# Nanobody variants against an Actinomycetes VOC family protein

A tryptophan in a loop was the most distinctive residue of this site on the target, a VOC family protein from Actinomycetes. The site also included a group of phenylalanines, several acidic side chains and a helical stretch near the C-terminus.

Target sequence: MAIVRPGDLYHLGVVVDDVMTAAHEISEVTGTRWTHPIEFEQWMRFGGIDREIEFVAMYSLDAPHYELIQAIPGTPLGNVTRENAVHHVGYWANDFHADIARLRELGFTEEVLGLDEHLQPWGFAYFLTPGGRRIEIADQSAFEPTWDGFLLAHAQDKT

Starting nanobody (VHH) sequence: QWQLVESGGGLVQAGGSLRLSCTASGFTSILYGMGWYRQTAGNEREWVAFIFLDGTADYADSVKGRFTISRDNAKNTVYLQMNSLKPEDTAVYYCAAKENVFSPKSWGQGTPVTVSS

Here is the predicted structure of the unmutated complex.
Amino acid sequence: MAIVRPGDLYHLGVVVDDVMTAAHEISEVTGTRWTHPIEFEQWMRFGGIDREIEFVAMYSLDAPHYELIQAIPGTPLGNVTRENAVHHVGYWANDFHADIARLRELGFTEEVLGLDEHLQPWGFAYFLTPGGRRIEIADQSAFEPTWDGFLLAHAQDKT
Amino acid sequence: QWQLVESGGGLVQAGGSLRLSCTASGFTSILYGMGWYRQTAGNEREWVAFIFLDGTADYADSVKGRFTISRDNAKNTVYLQMNSLKPEDTAVYYCAAKENVFSPKSWGQGTPVTVSS
């Protein structure tokens, strides 16, 4: 049985040098609407270490969703993607802990593991396929109260 | 370490009203948001209402139009006004808070609410 399904795909992740500039450029072509820049700190495990990382991200309001992440030097999010390449494809977990355990069992490389403040797995994880495709498994509960409510609360153009 | 303390639960007849409150203390930053969840025996906690720092509020469908969430930032307190209560609203109500946009929830101890028919 598949770990995730095509219908669980909720966003395409892109690493950019400036989230506001990239969002504006995409909007000029597509009319995409965005959240405000969201600044947050998130514990992550990568490269054998646990670090609290400062993020700046923006999300598109309409499906199919973009996630723009401002580049974070020294992490797997450190290189700006050019030519509109995708950094990762994000899927909602069915059961976050079970899904990441199944990915490990299948031999996929755990590149990044999100952690809570007690350094326990939480929120999201990046896995690499053998061919180097980056898949994110995300726990929908991280977007309380709901994904749609989260987007609405952070929308630039609240009406 | 900061705490969440609920109050206002109790026994009430169907059609009645209760007001729950929850005060956060001991925190060092402005909370991203606060909300209410409820739980009946043998079931998972169910989201009821959530209010963001800017006052934007969202509600579960089962309580829309009957419940109102509000916050007093000066007192670090969130309120849940529960009107037109039904027996199916009987539960232990938990206050929850998120310190940051992507942090796990912290929980209060819960306050029981019983709605008699």

All structures were computer models, and all effects on binding were predicted from their interfaces rather than measured. Residues were numbered sequentially along each chain, not by an antibody scheme, and every substitution was in the binder.

In the starting model, the binder's CDR3 loop lay against target F40, W122, F143 and F150. CDR2 met target P145, A153 and K158, while CDR1 reached target H154. Each candidate was made from, and compared with, the best design so far, called the incumbent.

## 1. F52→I and S103→N

Together, F52→I and S103→N were predicted to be deleterious. In CDR2, F52 had rested against target P145 and A153, while S103 in CDR3 had only grazed target W122. The candidate could not be placed with confidence, so no new contacts were available to explain the result. The starting design remained the incumbent.

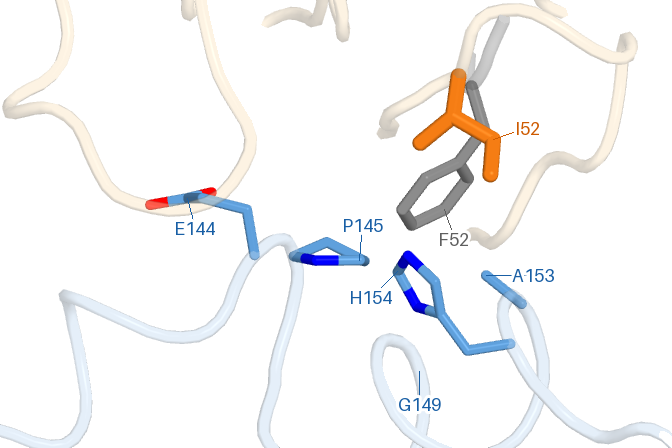
F52→I near target P145, A153 and H154, with the old side chain gray, the new one orange and target residues blue. In every panel, a dashed line is a polar contact in that particular model; the discussion ignores those that don't recur across predictions.

## 2. S103→M

S103→M was predicted to be neutral. Where serine had brushed target W122, the longer methionine lay against target E117. A nonpolar side chain probably had little to gain beside a charged loop residue, and serine was retained.

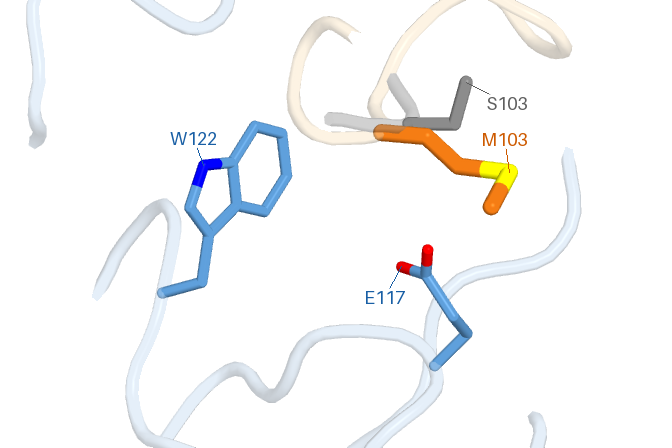
S103→M beside target E117 and W122.

## 3. F52→Y

F52→Y was predicted to boost binding. Phenylalanine had contacted target P145 and A153, whereas tyrosine settled against target G149, F150 and A153 and hydrogen-bonded to the backbone of F150. The added hydroxyl plausibly anchored this CDR2 ring on the helix, outweighing the loss of a hydrogen bond between framework Y37 and target E144. The candidate became the incumbent.

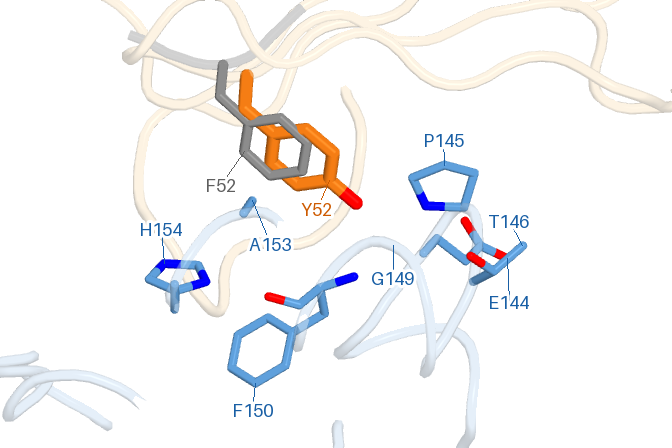
F52→Y among target P145, G149, F150 and A153.

## 4. D54→N and T56→Y

The CDR2 pair D54→N and T56→Y was expected to enhance affinity. Position 54 traded a salt bridge with target K158 for a hydrogen bond to the backbone of target A153, something an amide can donate and a carboxylate cannot. Y56 covered target L152 and A153 as threonine had, perhaps more fully with its broad ring. Binder D58 lost its hydrogen bond to target T146. Neither substitution could be credited alone, and both were carried forward.

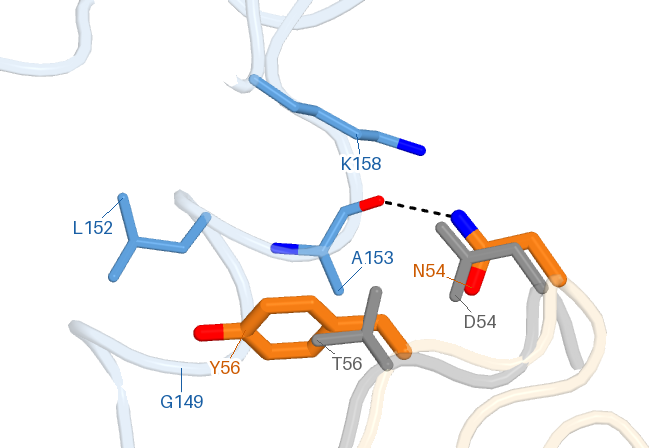
D54→N and T56→Y with target L152, A153 and K158.

## 5. Y52→F and K98→Y

With Y52→F and K98→Y, the nanobody was predicted to bind far more weakly. Phenylalanine lacked the hydroxyl that had bonded to the backbone of target F150, and CDR3 gave up the lysine that had bonded to the backbone of target A142 and E144. No reliable arrangement of the complex emerged, so these losses were only a possible explanation. The incumbent stood.

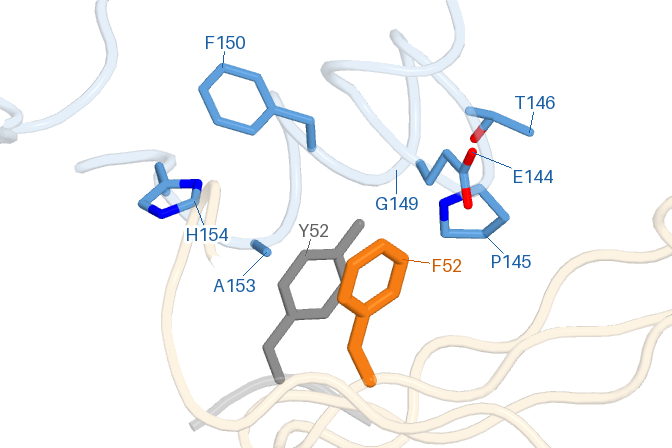
Y52→F near target G149, F150 and A153.

## 6. F102→I and P104→T

F102→I and P104→T in CDR3 were expected to change affinity little. F102 had nestled among target F40, A142, F143 and F150, and isoleucine found a similarly nonpolar setting against target F40, W122 and F143. Proline had touched target D116 and W122; threonine kept the tryptophan contact and hydrogen-bonded to target E117. Binder V101 lost touch with target I38. Gains and losses may have cancelled, and neither substitution was kept.

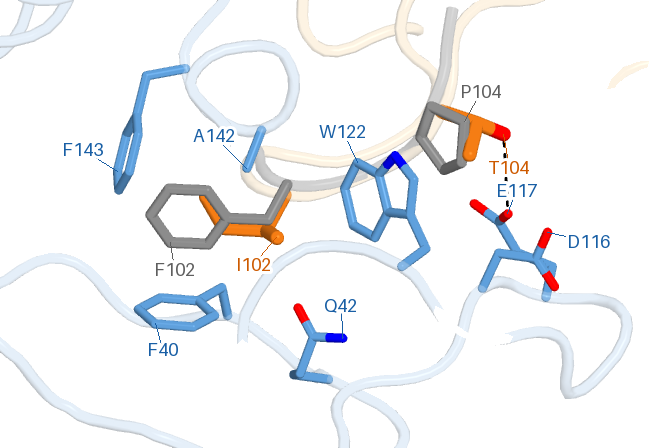
F102→I and P104→T with target F40, E117, W122 and F143.

## 7. N100→K and K105→L

The candidate carrying N100→K and K105→L was predicted to bind more tightly. N100 had lacked a stable partner, but lysine there formed a salt bridge with E52 on a target strand. Position 105 gave up its salt bridge with target E144, and leucine leaned against that residue instead. In effect, a positive charge moved along CDR3, possibly extending the interface while keeping target E144 covered. The pair entered the incumbent together, their separate contributions unresolved.

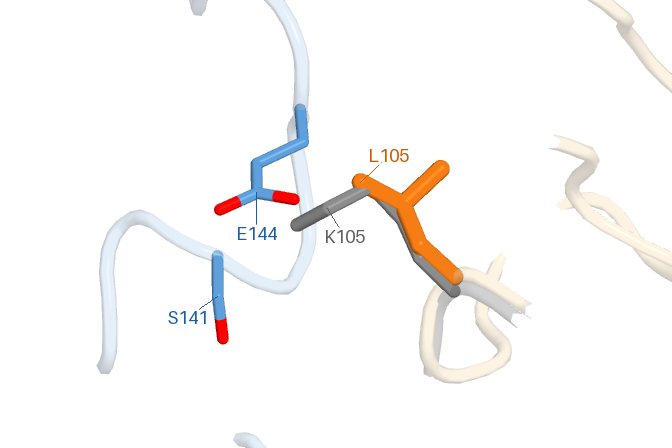
K105→L beside target S141 and E144.

## 8. K98→A and E99→K

K98→A with E99→K was predicted to leave binding about the same. Alanine made no lasting contact in place of the lysine's hydrogen bonds to the backbone of target A142 and E144. Next door, a like-charge approach to target E117 became a salt bridge.

Elsewhere in CDR3, K100 gained a hydrogen bond to the backbone of target E41, F102 exchanged target F150 for Q42 and G123, and P104 left target D116. The loop seemed to have found an equivalent fit, and the incumbent was unchanged.

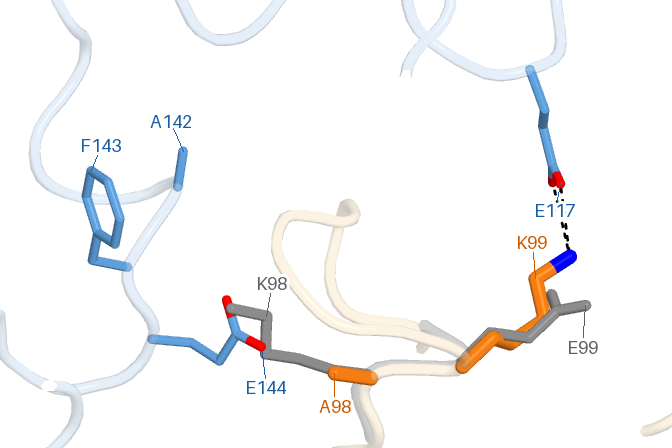
K98→A and E99→K with target E117, A142 and E144.

## 9. P104→E and L105→D

P104→E and L105→D were predicted to diminish binding. Proline had rested on target D116 and W122, and leucine on target E144. Now binder E104 sat close to target D116 and E117, and binder D105 close to target E144. Repulsion between carboxylates was the likely cause, and may also explain why binder K98 lost its bond to target A142 and binder K100 its salt bridge with target E52. The pair was dropped.

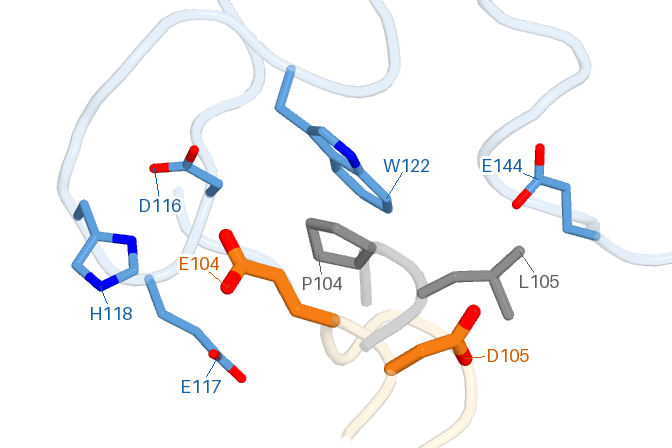
P104→E and L105→D near target D116, E117, W122 and E144.

## 10. K98→W and P104→F

K98→W with P104→F was expected to reduce affinity. Tryptophan lay against target E144 without the lysine's backbone hydrogen bonds, and phenylalanine held no steady contact where proline had met target D116 and W122. The K100 salt bridge and the L105 contact also disappeared from the binder, suggesting that the bulky rings disturbed CDR3.

Binder Y37 and Y52 gained contacts with target E144 and H154, respectively, and binder E99 no longer approached target E117. These changes apparently did not compensate, and the incumbent stayed.

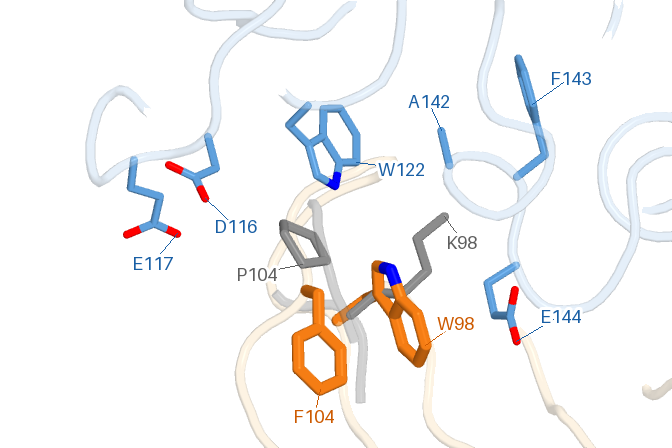
K98→W and P104→F among target D116, W122, A142 and E144.

## 11. F102→M

For F102→M, a neutral effect was predicted. Methionine preserved the ring's contacts with target F40, W122, A142 and F143, and reached target Q42 in place of F150. This aromatic patch appeared to accept a flexible hydrophobic chain about as readily as a ring. The incumbent kept F102.

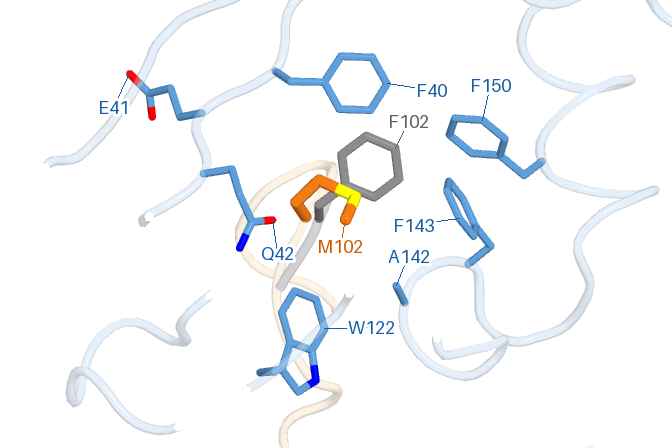
F102→M among target F40, Q42, W122, F143 and F150.

## 12. L105→F

L105→F was expected to make little difference to affinity. Leucine and phenylalanine each rested against target E144, and the ring found no further partner, which may be why its extra size added nothing. Leucine stayed.

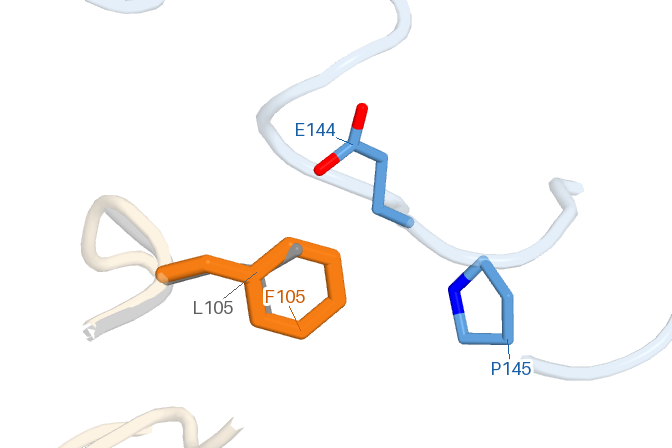
L105→F beside target E144 and P145.

## 13. N54→W

The N54→W candidate was predicted to bind about as tightly as the incumbent. Tryptophan maintained the hydrogen bond to the backbone of target A153 and spread over target A153 and H154. However, binder Y52 lost its hold on target G149 and F150, including its hydrogen bond. A gain in one part of CDR2 seemed to be paid for in another, and the substitution was not adopted.

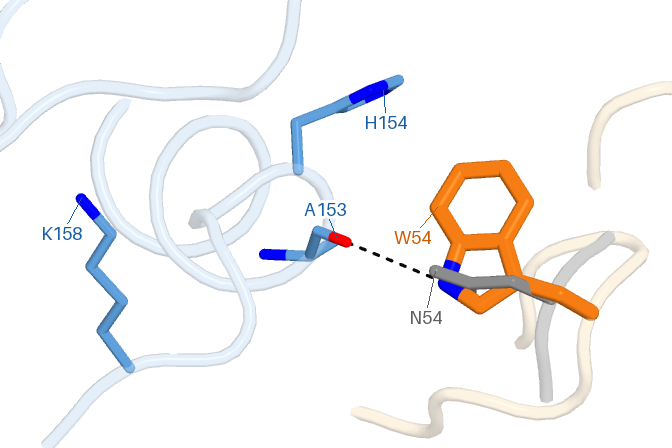
N54→W near target A153, H154 and K158.

## 14. F50→L and N54→F

Combining F50→L with N54→F was predicted to be strongly deleterious. Leucine still touched target P145, as F50 had. F54, however, lost the hydrogen bond to target A153 and made no stable contact, while binder Y52 lost its contacts with target G149 and F150, hydrogen bond included. A loosening of CDR2 from the helix could account for the result, although the smaller side chain at 50 may also have mattered. Both were discarded.

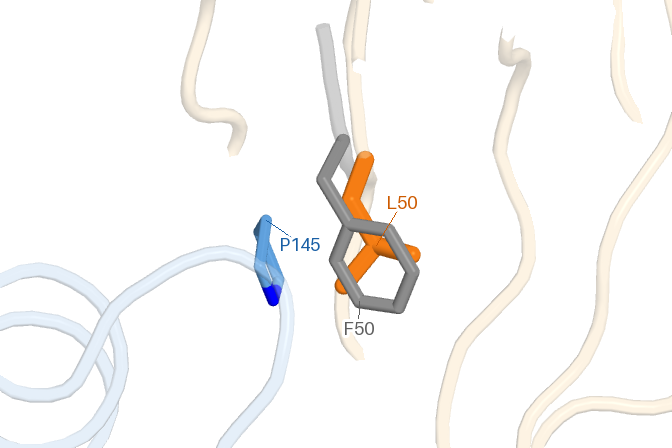
F50→L beside target P145.

## 15. Y32→F and Y52→F

Y32→F and Y52→F were expected to reduce affinity. In CDR1, F32 stayed against target H154 but could not hydrogen-bond to it. F52 retained target A153 while losing target G149 and F150, along with the backbone hydrogen bond. Only hydroxyls had been removed, and the result agreed with candidate 3 on the value of the one at 52, though the share of position 32 was unknown. Both tyrosines were retained.

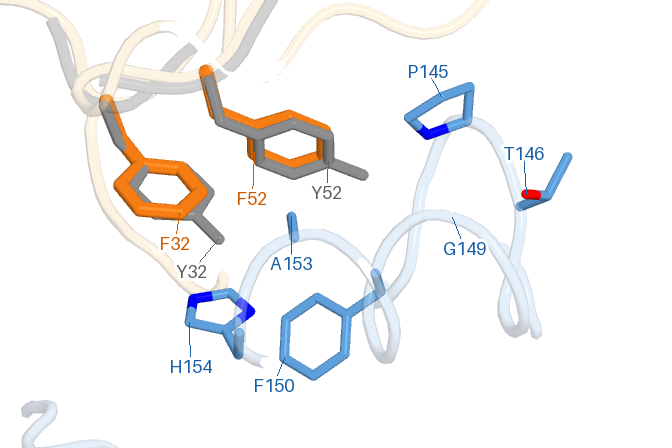
Y32→F and Y52→F with target G149, F150, A153 and H154.

## 16. Y52→L and D58→N

For Y52→L with D58→N, weaker binding was predicted. Leucine only skimmed target A153 and H154, replacing neither the tyrosine's close fit nor its hydrogen bond, and binder N54 lost its bond to target A153. N58 remained as marginal to target T146 and G149 as aspartate had been. The contacts pointed to position 52 as the likelier cause, without isolating it. The incumbent held.

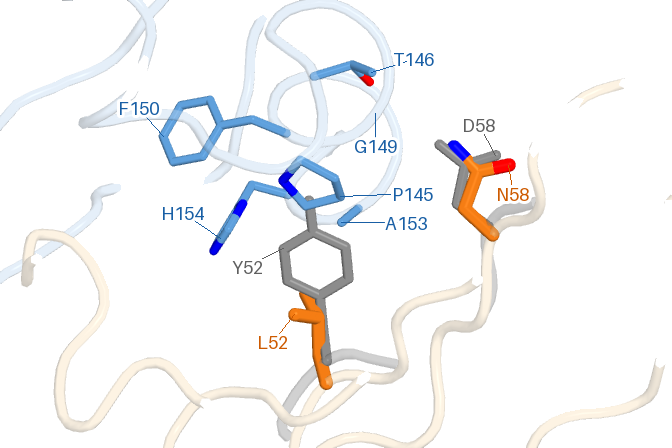
Y52→L and D58→N near target T146, G149, F150 and A153.

## 17. E99→K

On its own, E99→K was predicted to be neutral. As in candidate 8, a like-charge pairing with target E117 turned into a salt bridge, while binder F102 gained target Q42 and lost target F150. That shift, or the cost of drawing charged groups out of water, may have offset the attraction. E99 remained in the incumbent.

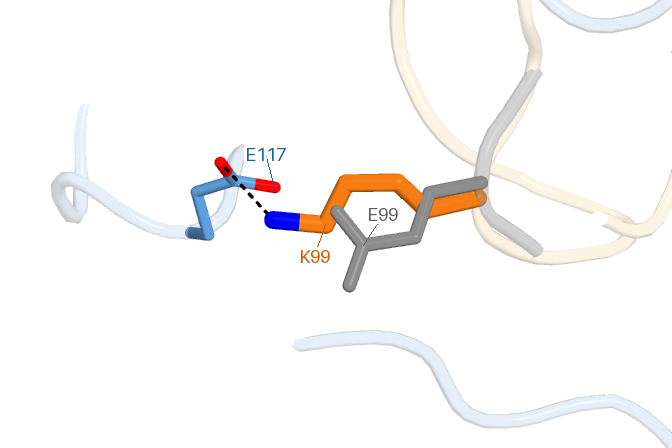
E99→K beside target E117.

## 18. Y32→N and D58→Y

Y32→N together with D58→Y was predicted to diminish binding. The short asparagine had no steady partner, forfeiting the tyrosine's ring contact and hydrogen bond with target H154. Y58 lay against target P145 and G149, where aspartate had hardly reached the surface. Binder Y52 also gained target H154, and binder E99 was no longer close to target E117. The CDR1 loss plausibly outweighed these gains, though neither substitution was tried alone. The candidate was set aside.

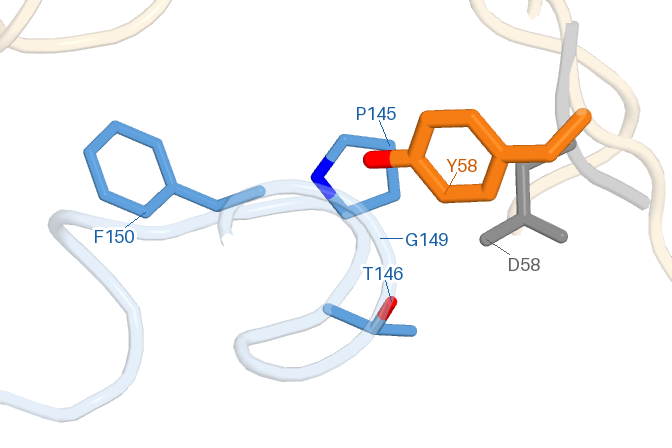
D58→Y near target P145, T146, G149 and F150.

## The resulting design

Candidate 7 was the best overall, carrying F52→Y, D54→N, T56→Y, N100→K and K105→L. It was predicted to bind far more tightly than the starting design, and its interface was modelled with moderate confidence.

Final sequence: QWQLVESGGGLVQAGGSLRLSCTASGFTSILYGMGWYRQTAGNEREWVAFIYLNGYADYADSVKGRFTISRDNAKNTVYLQMNSLKPEDTAVYYCAAKEKVFSPLSWGQGTPVTVSS

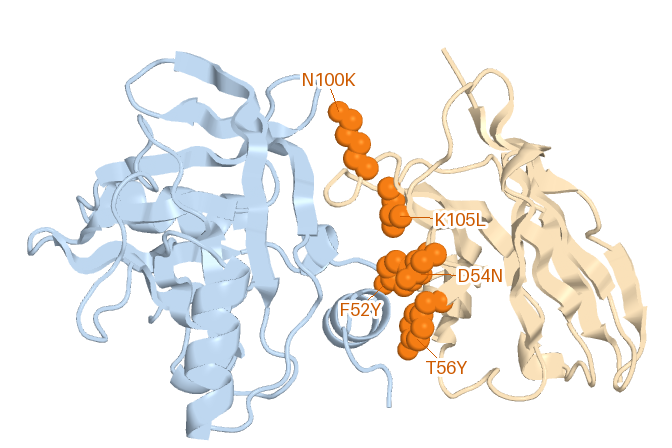
The whole final complex, with the target pale blue, the binder pale orange and side chains that differ from the start as orange spheres.

## What the predictions favored

Along the target's helix, the predictions favored binder side chains that combined close contact with hydrogen bonding. The clearest case was Y52, bonded to the backbone of target F150. N54 and Y56 were favored as a pair around target L152 and A153. Binder Y32 engaged target H154, and binder W47 and F50 covered target P145, although their individual importance was not established.

In CDR3, hydrophobic V101 and F102 met the target's aromatic patch, with methionine tolerated at 102, as was isoleucine alongside T104. K100, facing target E52, was favored together with L105, where phenylalanine served about equally. K98 bonded to the target backbone but could give way to alanine when K99 accompanied it.

The predictions argued against candidates that removed the tyrosine at 32 or 52, paired L50 with F54, put an aromatic ring at 98, or brought acids at 104 and 105 near target D116, E117 and E144. Each of these warnings came from paired substitutions. Added contacts alone often brought no predicted gain, particularly when a neighboring residue lost its own.